The site on this target, a DUF177 domain-containing protein from an Acholeplasmataceae bacterium, mixes acidic and hydrophobic side chains across a strand, a loop and a helix. A binder must cover the nonpolar surface without stranding carboxylates away from water or a partner. The binder here is a 122-residue nanobody. Every complex described is a computed model, so structures and outcomes alike are predictions rather than measurements.

Target sequence: MKWSLQQLHKHNGKPFSFSGTFNFEKEIENISDILGISEVEVEGIGRNVFEDDFKFDLHIRATLTLEDARTLEPVLYPLDLEVSEVFSTNPDNADAYFVEKNTIDLRPLVWECILLEKPMRIVKEEVTDN

Starting nanobody: QVQLVESGGGSVQAGGSLRLSCAASGSAILFPARGWYRQAPGKQRELVAAIRLLGITNYADFVKGRFTISRDNAKNTVYLQMNSLKPEDTAVYYCKAKRIRIKGKEDKYAYWGQGTQVTVSS

Structure prediction before any mutation:
């Protein structure tokens, strides 16, 4: 999920959809409280909103395996995120993700979303039938 | 409840250096995007430098390698090292923090500091 701006402009201002996966298993090796991560599924829609500005709406799904803070046992933590971001070549656009080298790459953004949504501490809850 | 507190401003002669700091308090949340903006009297606020959580940086063209942005996530603080200062760099410098828009999260996605004055004399 990486495009040059030239590739993106070939859509002639029409929305385009995409899907794919990311593997972040290497990235978690340096994060002690993450024991595992599934493949990260991404579905999205991109569109040109102004000049070289592109808006991306993403649906990010993954499952983390985290360490229970009390028992130290593995706990599955599902992530299901709907994210919106604008990419821009204009450095004065403070509200946008800055585009270098005329290339938009979703991988760093997706990883940021996962890191920011991971809880600092997790305890597995028991489910009781009524 | 998030407050951004700038420090490190002041007066310096042309060619000198200053280091600005911006600490985020009132929340344990890290921000995916941090940055510095400046505004001189009678001018619009403009980007100086920005940095993302993973270290990707962006600089305004007028910086021309004179300034370096960095972040310390453990202290929730962003820095601007300003070298080879010019009188044209005289402005109020503001730090900014931005969240990613996630459906169902809080409406406030942008936070600004109160500003710190930088004055560069000839």
């Amino acid at each position: 999920m990486k495009w040059s701006l030239q590739q993106l402009h070939k859509h002639n201002g029409k929305p385009f959809s995409f899907s794919g996966t990311f593997n972040f298993e290497k990235e978690i090796e340096n994060i002690s409280d993450i024991l595992g991560i599934s493949e990260v599924e991404v579905e999205g829609i991109g569109r040109n909103v102004f000049e070289d500005d592109f808006k991306f709406d993403l649906h990010i799904r993954a499952t983390l395996t985290l360490e229970d803070a009390r028992t130290l046992e593995p706990v599955l933590y599902p992530l299901d995120l709907e994210v919106s971001e604008v990419f821009s070549t204009n450095p004065d656009n403070a509200d946008a993700y800055f585009v270098e080298k005329n290339t938009i790459d979703l991988r760093p953004l997706v990883w940021e979303c996962i890191l920011l949504e991971k809880p600092m501490r997790i305890v597995k809850e028991e489910v009781t039938d009524n | 409840q998030v407050q951004l507190v700038e420090s490190g401003g002041g007066s310096v002669q042309a060619g000198g250096s200053l280091r600005l700091s911006c600490a985020a308090s009132g929340s344990a949340i890290l921000f995916p995007a941090r940055g510095w903006y400046r505004q001189a009297p009678g001018k619009q606020r403009e980007l100086v430098a920005a940095i993302r959580l993973l270290g990707i940086t962006n600089y305004a063209d007028f910086v021309k390698g004179r300034f370096t942005i960095s972040r310390d996530n453990a202290k929730n603080t962003v820095y601007l090292q300003m070298n080879s200062l010019k009188p044209e760099d005289t402005a109020v410098y503001y730090c900014k923090a931005k969240r990613i828009r996630i459906k169902g999260k809080e409406d406030k996605y942008a936070y600004w500091g109160q500003g710190t004055q930088v004055t560069v004399s000839s």

Numbering is sequential along each chain, not by an antibody scheme. Each step mutates the parent sequence, meaning the best design so far.

## Step 1: L54F

Binder L54, in CDR2, rests against W111 and E112 of the target helix. With L54F, predicted binding drops sharply, and the parent is kept. The variant has no reliably modelled pose. Phenylalanine is still hydrophobic, so its larger, flat ring may simply fit poorly here.

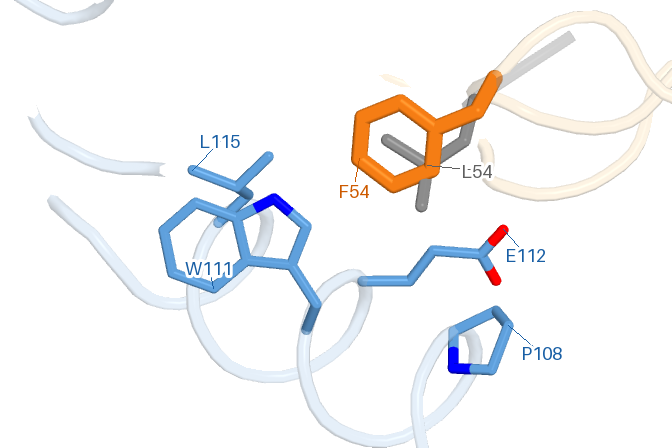
L54F near target P108, W111, E112 and L115, with the old side chain gray, the new one orange and target residues blue. The close-ups each come from a single predicted structure, whose polar contacts are dashed; only those that persist from model to model count as bonds in the text.

## Step 2: L54P

L54P replaces the same leucine, which touches target W111 and E112, with proline. Against the target, this variant is predicted to perform worse than the parent and is dropped. Its placement is uncertain. Proline shortens the side chain and constrains the backbone; taken with step 1, this suggests a need for leucine's particular shape.

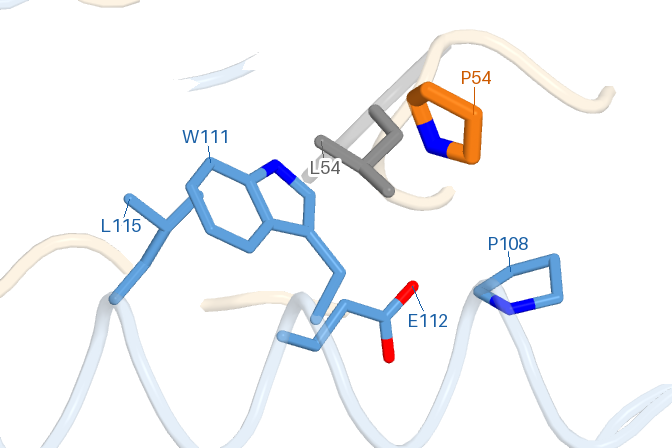
L54P near target P108, W111, E112 and L115.

## Step 3: P32R

Binder P32, in CDR1, lies against target L116. P32R is evaluated for its effect on binding, and the prediction is strongly unfavorable, so the parent stands. No dependable pose emerges. Although the site is acidic, a long, charged side chain may be hard to accommodate beside this leucine.

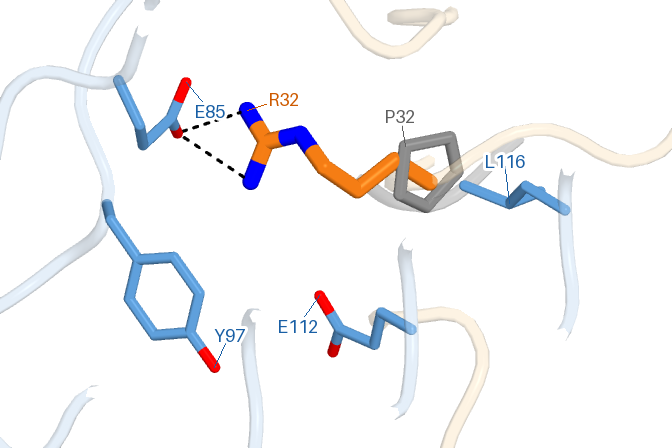
P32R with target E85, Y97, E112 and L116.

## Step 4: R52N

Binder R52, in CDR2, forms salt bridges with target E85 and E112 and leans on Y97. The R52N variant is predicted to bind far less avidly than the parent and is set aside. The model cannot place it with confidence. Asparagine, short and neutral, presumably neither reaches nor compensates the glutamates.

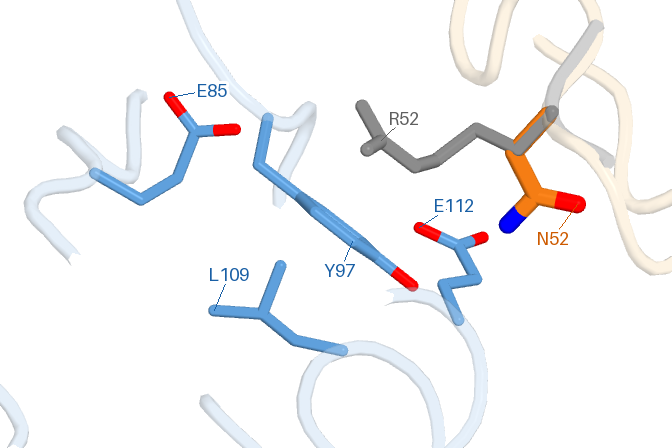
R52N, laid onto the earlier design's pose, with target E85, Y97, L109 and E112.

## Step 5: R52K

R52K puts lysine in place of the arginine that contacts target E85, E112 and Y97. Predicted binding falls steeply, and the parent is retained. The pose is again unresolved. Charge alone therefore seems insufficient: arginine's planar guanidinium can spread hydrogen bonds widely and lie against an aromatic ring, which lysine's amine does less well.

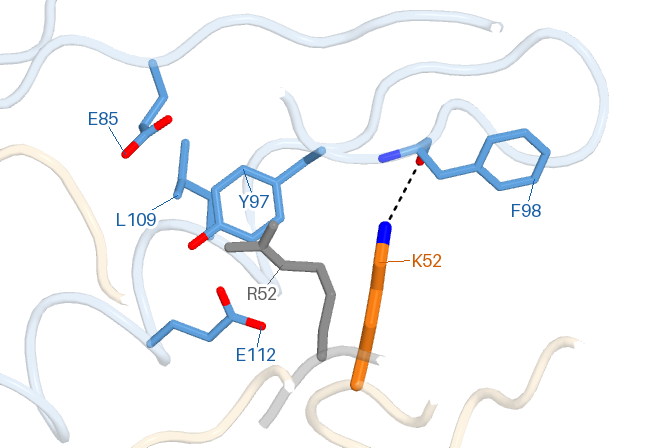
R52K with target E85, Y97, F98, L109 and E112.

## Step 6: R52Y and I100R

R52Y removes the binder arginine from target E85, E112 and Y97, while I100R, in CDR3, replaces an isoleucine touching target V83, L109 and C113. The pair is predicted to perform far worse than the parent and is discarded. No trustworthy pose results. Losing R52 could suffice, and a charge in the nonpolar patch may add to the cost, but the effects cannot be separated.

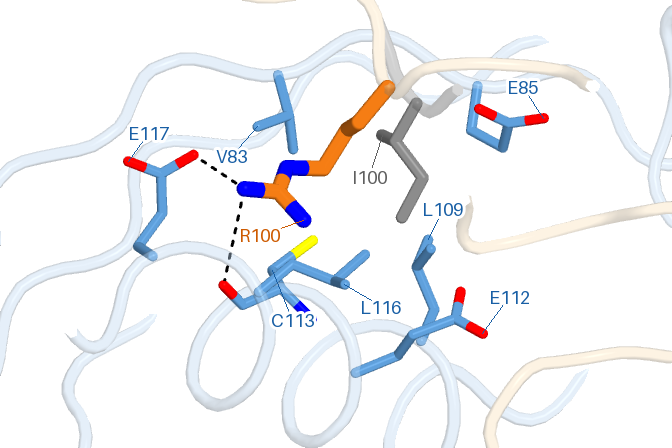
I100R with target V83, E85, L109, E112, C113, L116 and E117.

## Step 7: L30R

Binder L30, in CDR1, only grazes target L116. For L30R the computed verdict on binding is favorable, and the variant becomes the parent. R30 rests against target L116 and hydrogen-bonds to the backbone of L115 and K118. Carbonyls at the end of a helix often lack partners, and arginine plausibly caps them while its aliphatic stem covers the leucine.

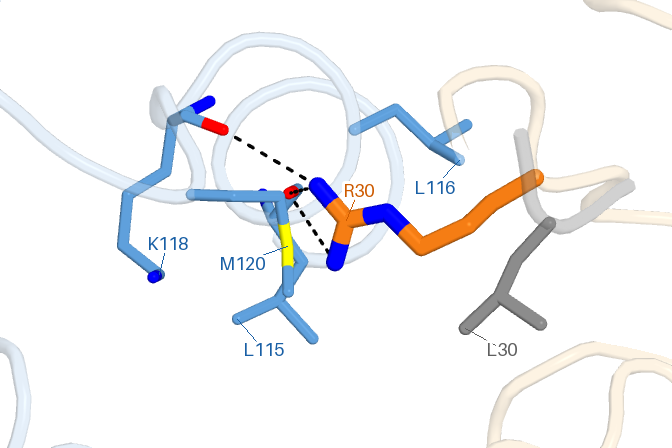
L30R with target L115, L116, K118 and M120.

## Step 8: P32K

With R30 in place, P32K replaces the binder proline that contacts target L116. This variant is expected to bind much less avidly than the parent and is not kept. Its binding mode is undefined. As with arginine, a long cationic side chain appears to be a poor match for position 32.

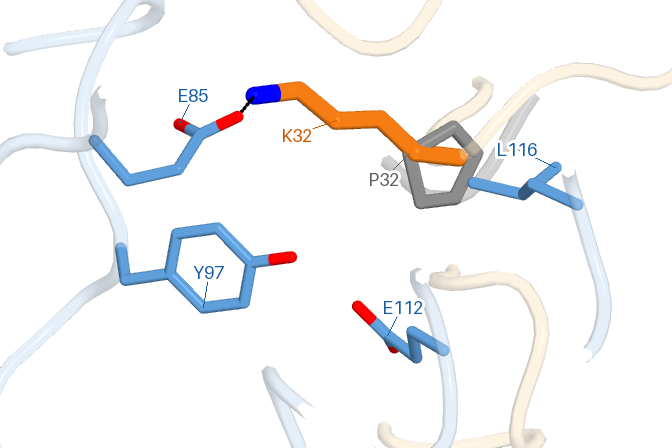
P32K with target E85, Y97, E112 and L116.

## Step 9: N58M

Binder N58, in CDR2, sits against F98 in the target loop. With N58M, predicted binding stays about level, and the parent remains. Methionine keeps the contact, and binder A50, R52 and I56 now also touch target F98. The added contacts bring no clear benefit, suggesting that this position tolerates either polar or nonpolar character.

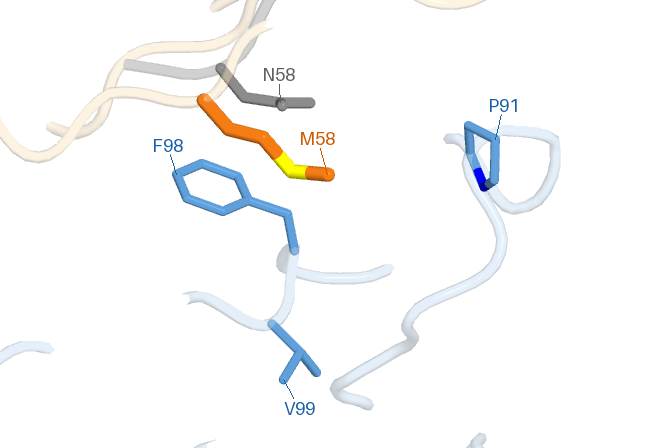
N58M with target P91, F98 and V99.

## Step 10: L53H

Binder L53, in CDR2, lies across target E112, L115 and L116. The L53H variant performs far worse than the parent in the prediction and is dropped. Histidine touches and hydrogen-bonds to target E112 but leaves the leucines. Binder R30 loses its bond to target L115, binder L47 its bond to target D92, and binder L54 its contact with target E112. New contacts from binder I100 and R101 apparently cannot offset the lost hydrophobic cover and these wider changes.

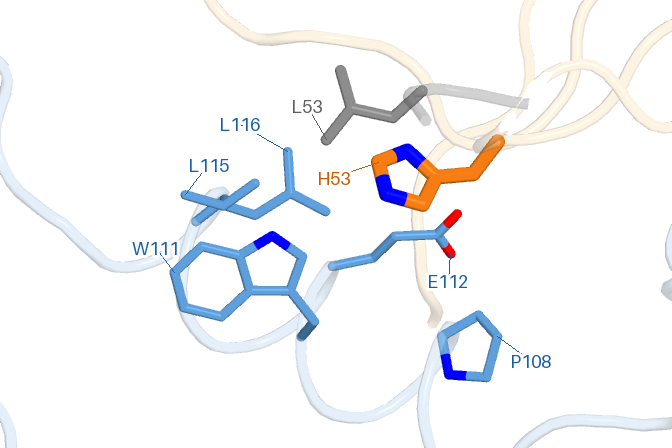
L53H with target P108, W111, E112, L115 and L116.

## Step 11: K103H

Binder K103, in CDR3, rests against target E82 and pairs with it backbone to backbone. The predicted effect of K103H on binding is strongly unfavorable, so lysine stays. Histidine preserves these contacts, and binder R52 and K98 gain polar ones, but binder L47 and K96 lose links to target P91, D92 and A94. The local contacts do not explain the result; losing positive charge beside a glutamate may contribute.

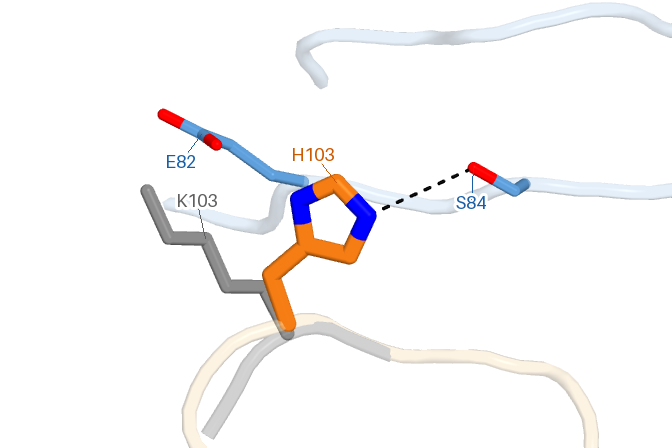
K103H with target E82 and S84.

## Step 12: I100L

Binder I100 contacts target V83, L109 and C113. The I100L variant is predicted to bind more avidly than the parent and replaces it. Leucine keeps target C113 and trades V83 and L109 for L116. Binder R52 now also rests on target E112, and binder K98 hydrogen-bonds to the backbone of target D95. Since the two residues are isomers, the gain probably reflects shape, with the relocated branch fitting the helix better.

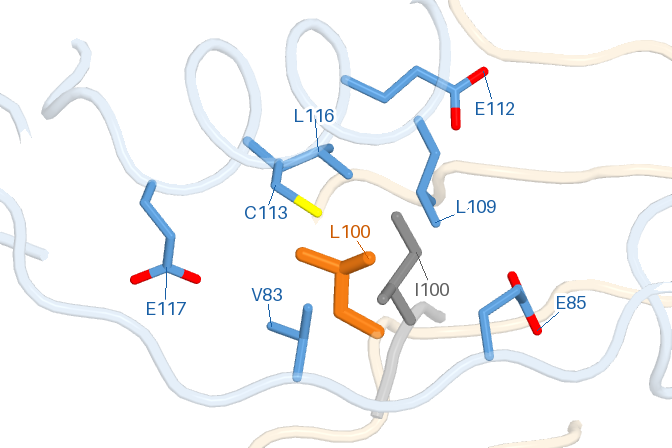
I100L with target V83, E85, L109, E112, C113, L116 and E117.

## Step 13: A33I

Binder A33, in CDR1, makes no persistent contact with the target. With A33I, predicted binding goes down, and alanine is retained. Isoleucine makes no lasting contact either, while the backbone hydrogen bond from binder L47 to target D92 disappears. The cause is unclear, though extra bulk may disturb the nanobody's own packing.

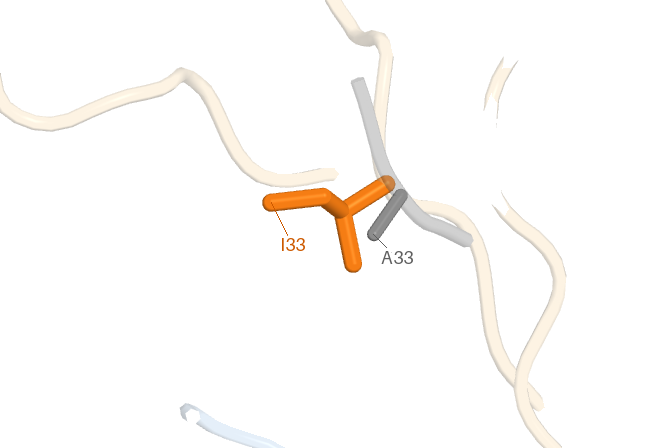
A33I, with no target residue close enough to be drawn.

## Step 14: K103D

In the current parent, binder K103 forms a salt bridge with target E82 alongside its side-chain packing and backbone pairing. The K103D variant is predicted to perform far worse and is discarded. Aspartate has no steady contact, and backbone bonds from binder R101 to target S84 and from binder L47 to target D92 are lost. Repulsion from E82 probably loosens CDR3 from the strand. Histidine and aspartate both lack lysine's length and dependable positive charge.

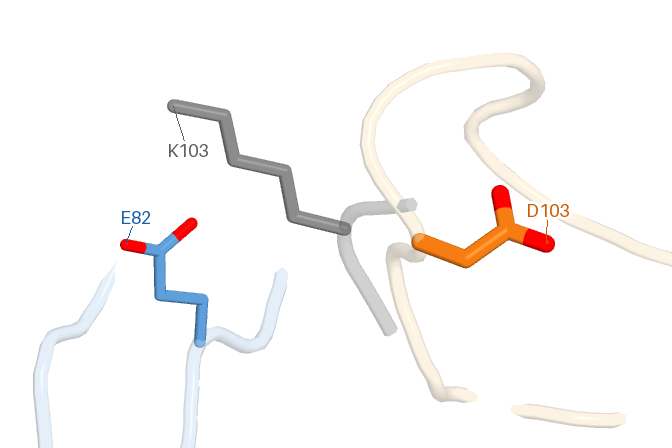
K103D with target E82.

## Step 15: R52L and L53D

R52L replaces the binder arginine that contacts target Y97 and forms a salt bridge with E112, and L53D replaces the leucine spanning target E112, L115 and L116. The computed effect on binding is strongly unfavorable, leaving the parent unchanged. No credible pose is found. The pair removes a cation and adds an anion near target E112 while giving up leucine's cover of the helix, so either mutation could be responsible.

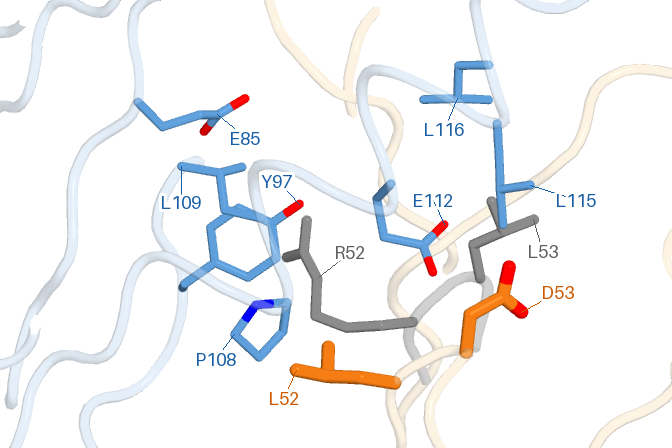
R52L and L53D with target E85, Y97, P108, L109, E112, L115 and L116.

## Step 16: P32A and R101Q

P32A changes the binder proline against target L116, and R101Q changes a CDR3 residue paired through its backbone with target S84. The variant is expected to bind more avidly than the parent and is carried forward. A32 only brushes target E112 and L116, while Q101 keeps the backbone bond and also rests against S84. Binder R30 gains contact with target M120, and binder Y37 with target D92. The loops may settle more closely, but neither mutation can be credited alone.

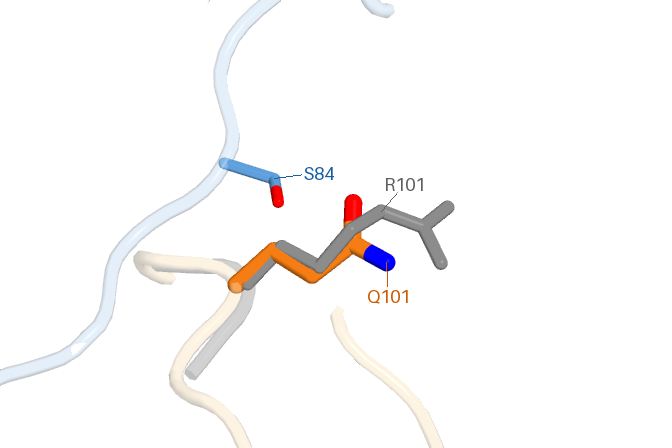
R101Q with target S84.

## The resulting design

The best design combines L30R, P32A, I100L and R101Q. It is predicted to bind far better than the starting nanobody, with a confidently modelled interface.

Final nanobody: QVQLVESGGGSVQAGGSLRLSCAASGSAIRFAARGWYRQAPGKQRELVAAIRLLGITNYADFVKGRFTISRDNAKNTVYLQMNSLKPEDTAVYYCKAKRLQIKGKEDKYAYWGQGTQVTVSS

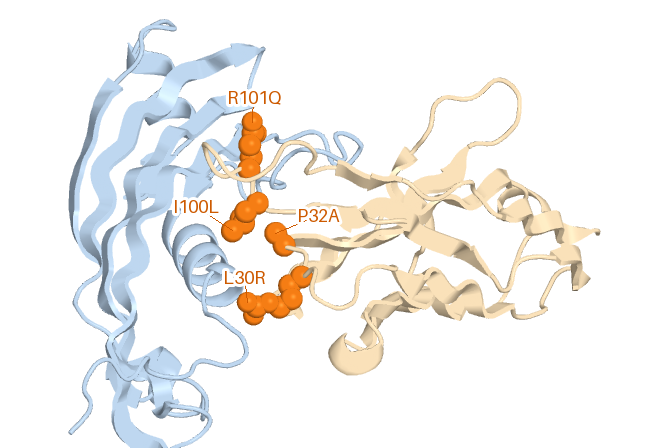
The whole final complex, with the target pale blue, the binder pale orange and side chains that differ from the start as orange spheres.

Along the target helix, the predictions favor leucines at binder positions 53, 54 and 100, covering W111, C113, L115 and L116. They favor arginine at 52, beside target E112 and Y97, and at 30, where it reaches the backbone at the helix end. On the target strand, they favor backbone pairing from binder positions 101 and 103, with lysine at 103 beside E82. Binder K96, K98 and K105 meet target D95, E85 and E117, and binder Y37, L47 and W112 contact the target loop, although none of these is varied.

Binder positions 32 and 33 appear best kept small, whereas 58 accepts asparagine or methionine. The predictions disfavor long cations at 32, replacement of R52 even by lysine, phenylalanine or proline at 54, histidine at 53, and histidine or aspartate at 103. On this acidic site, positive charge seems useful where it can reach a partner, with well-fitted aliphatic side chains covering the nonpolar surface between.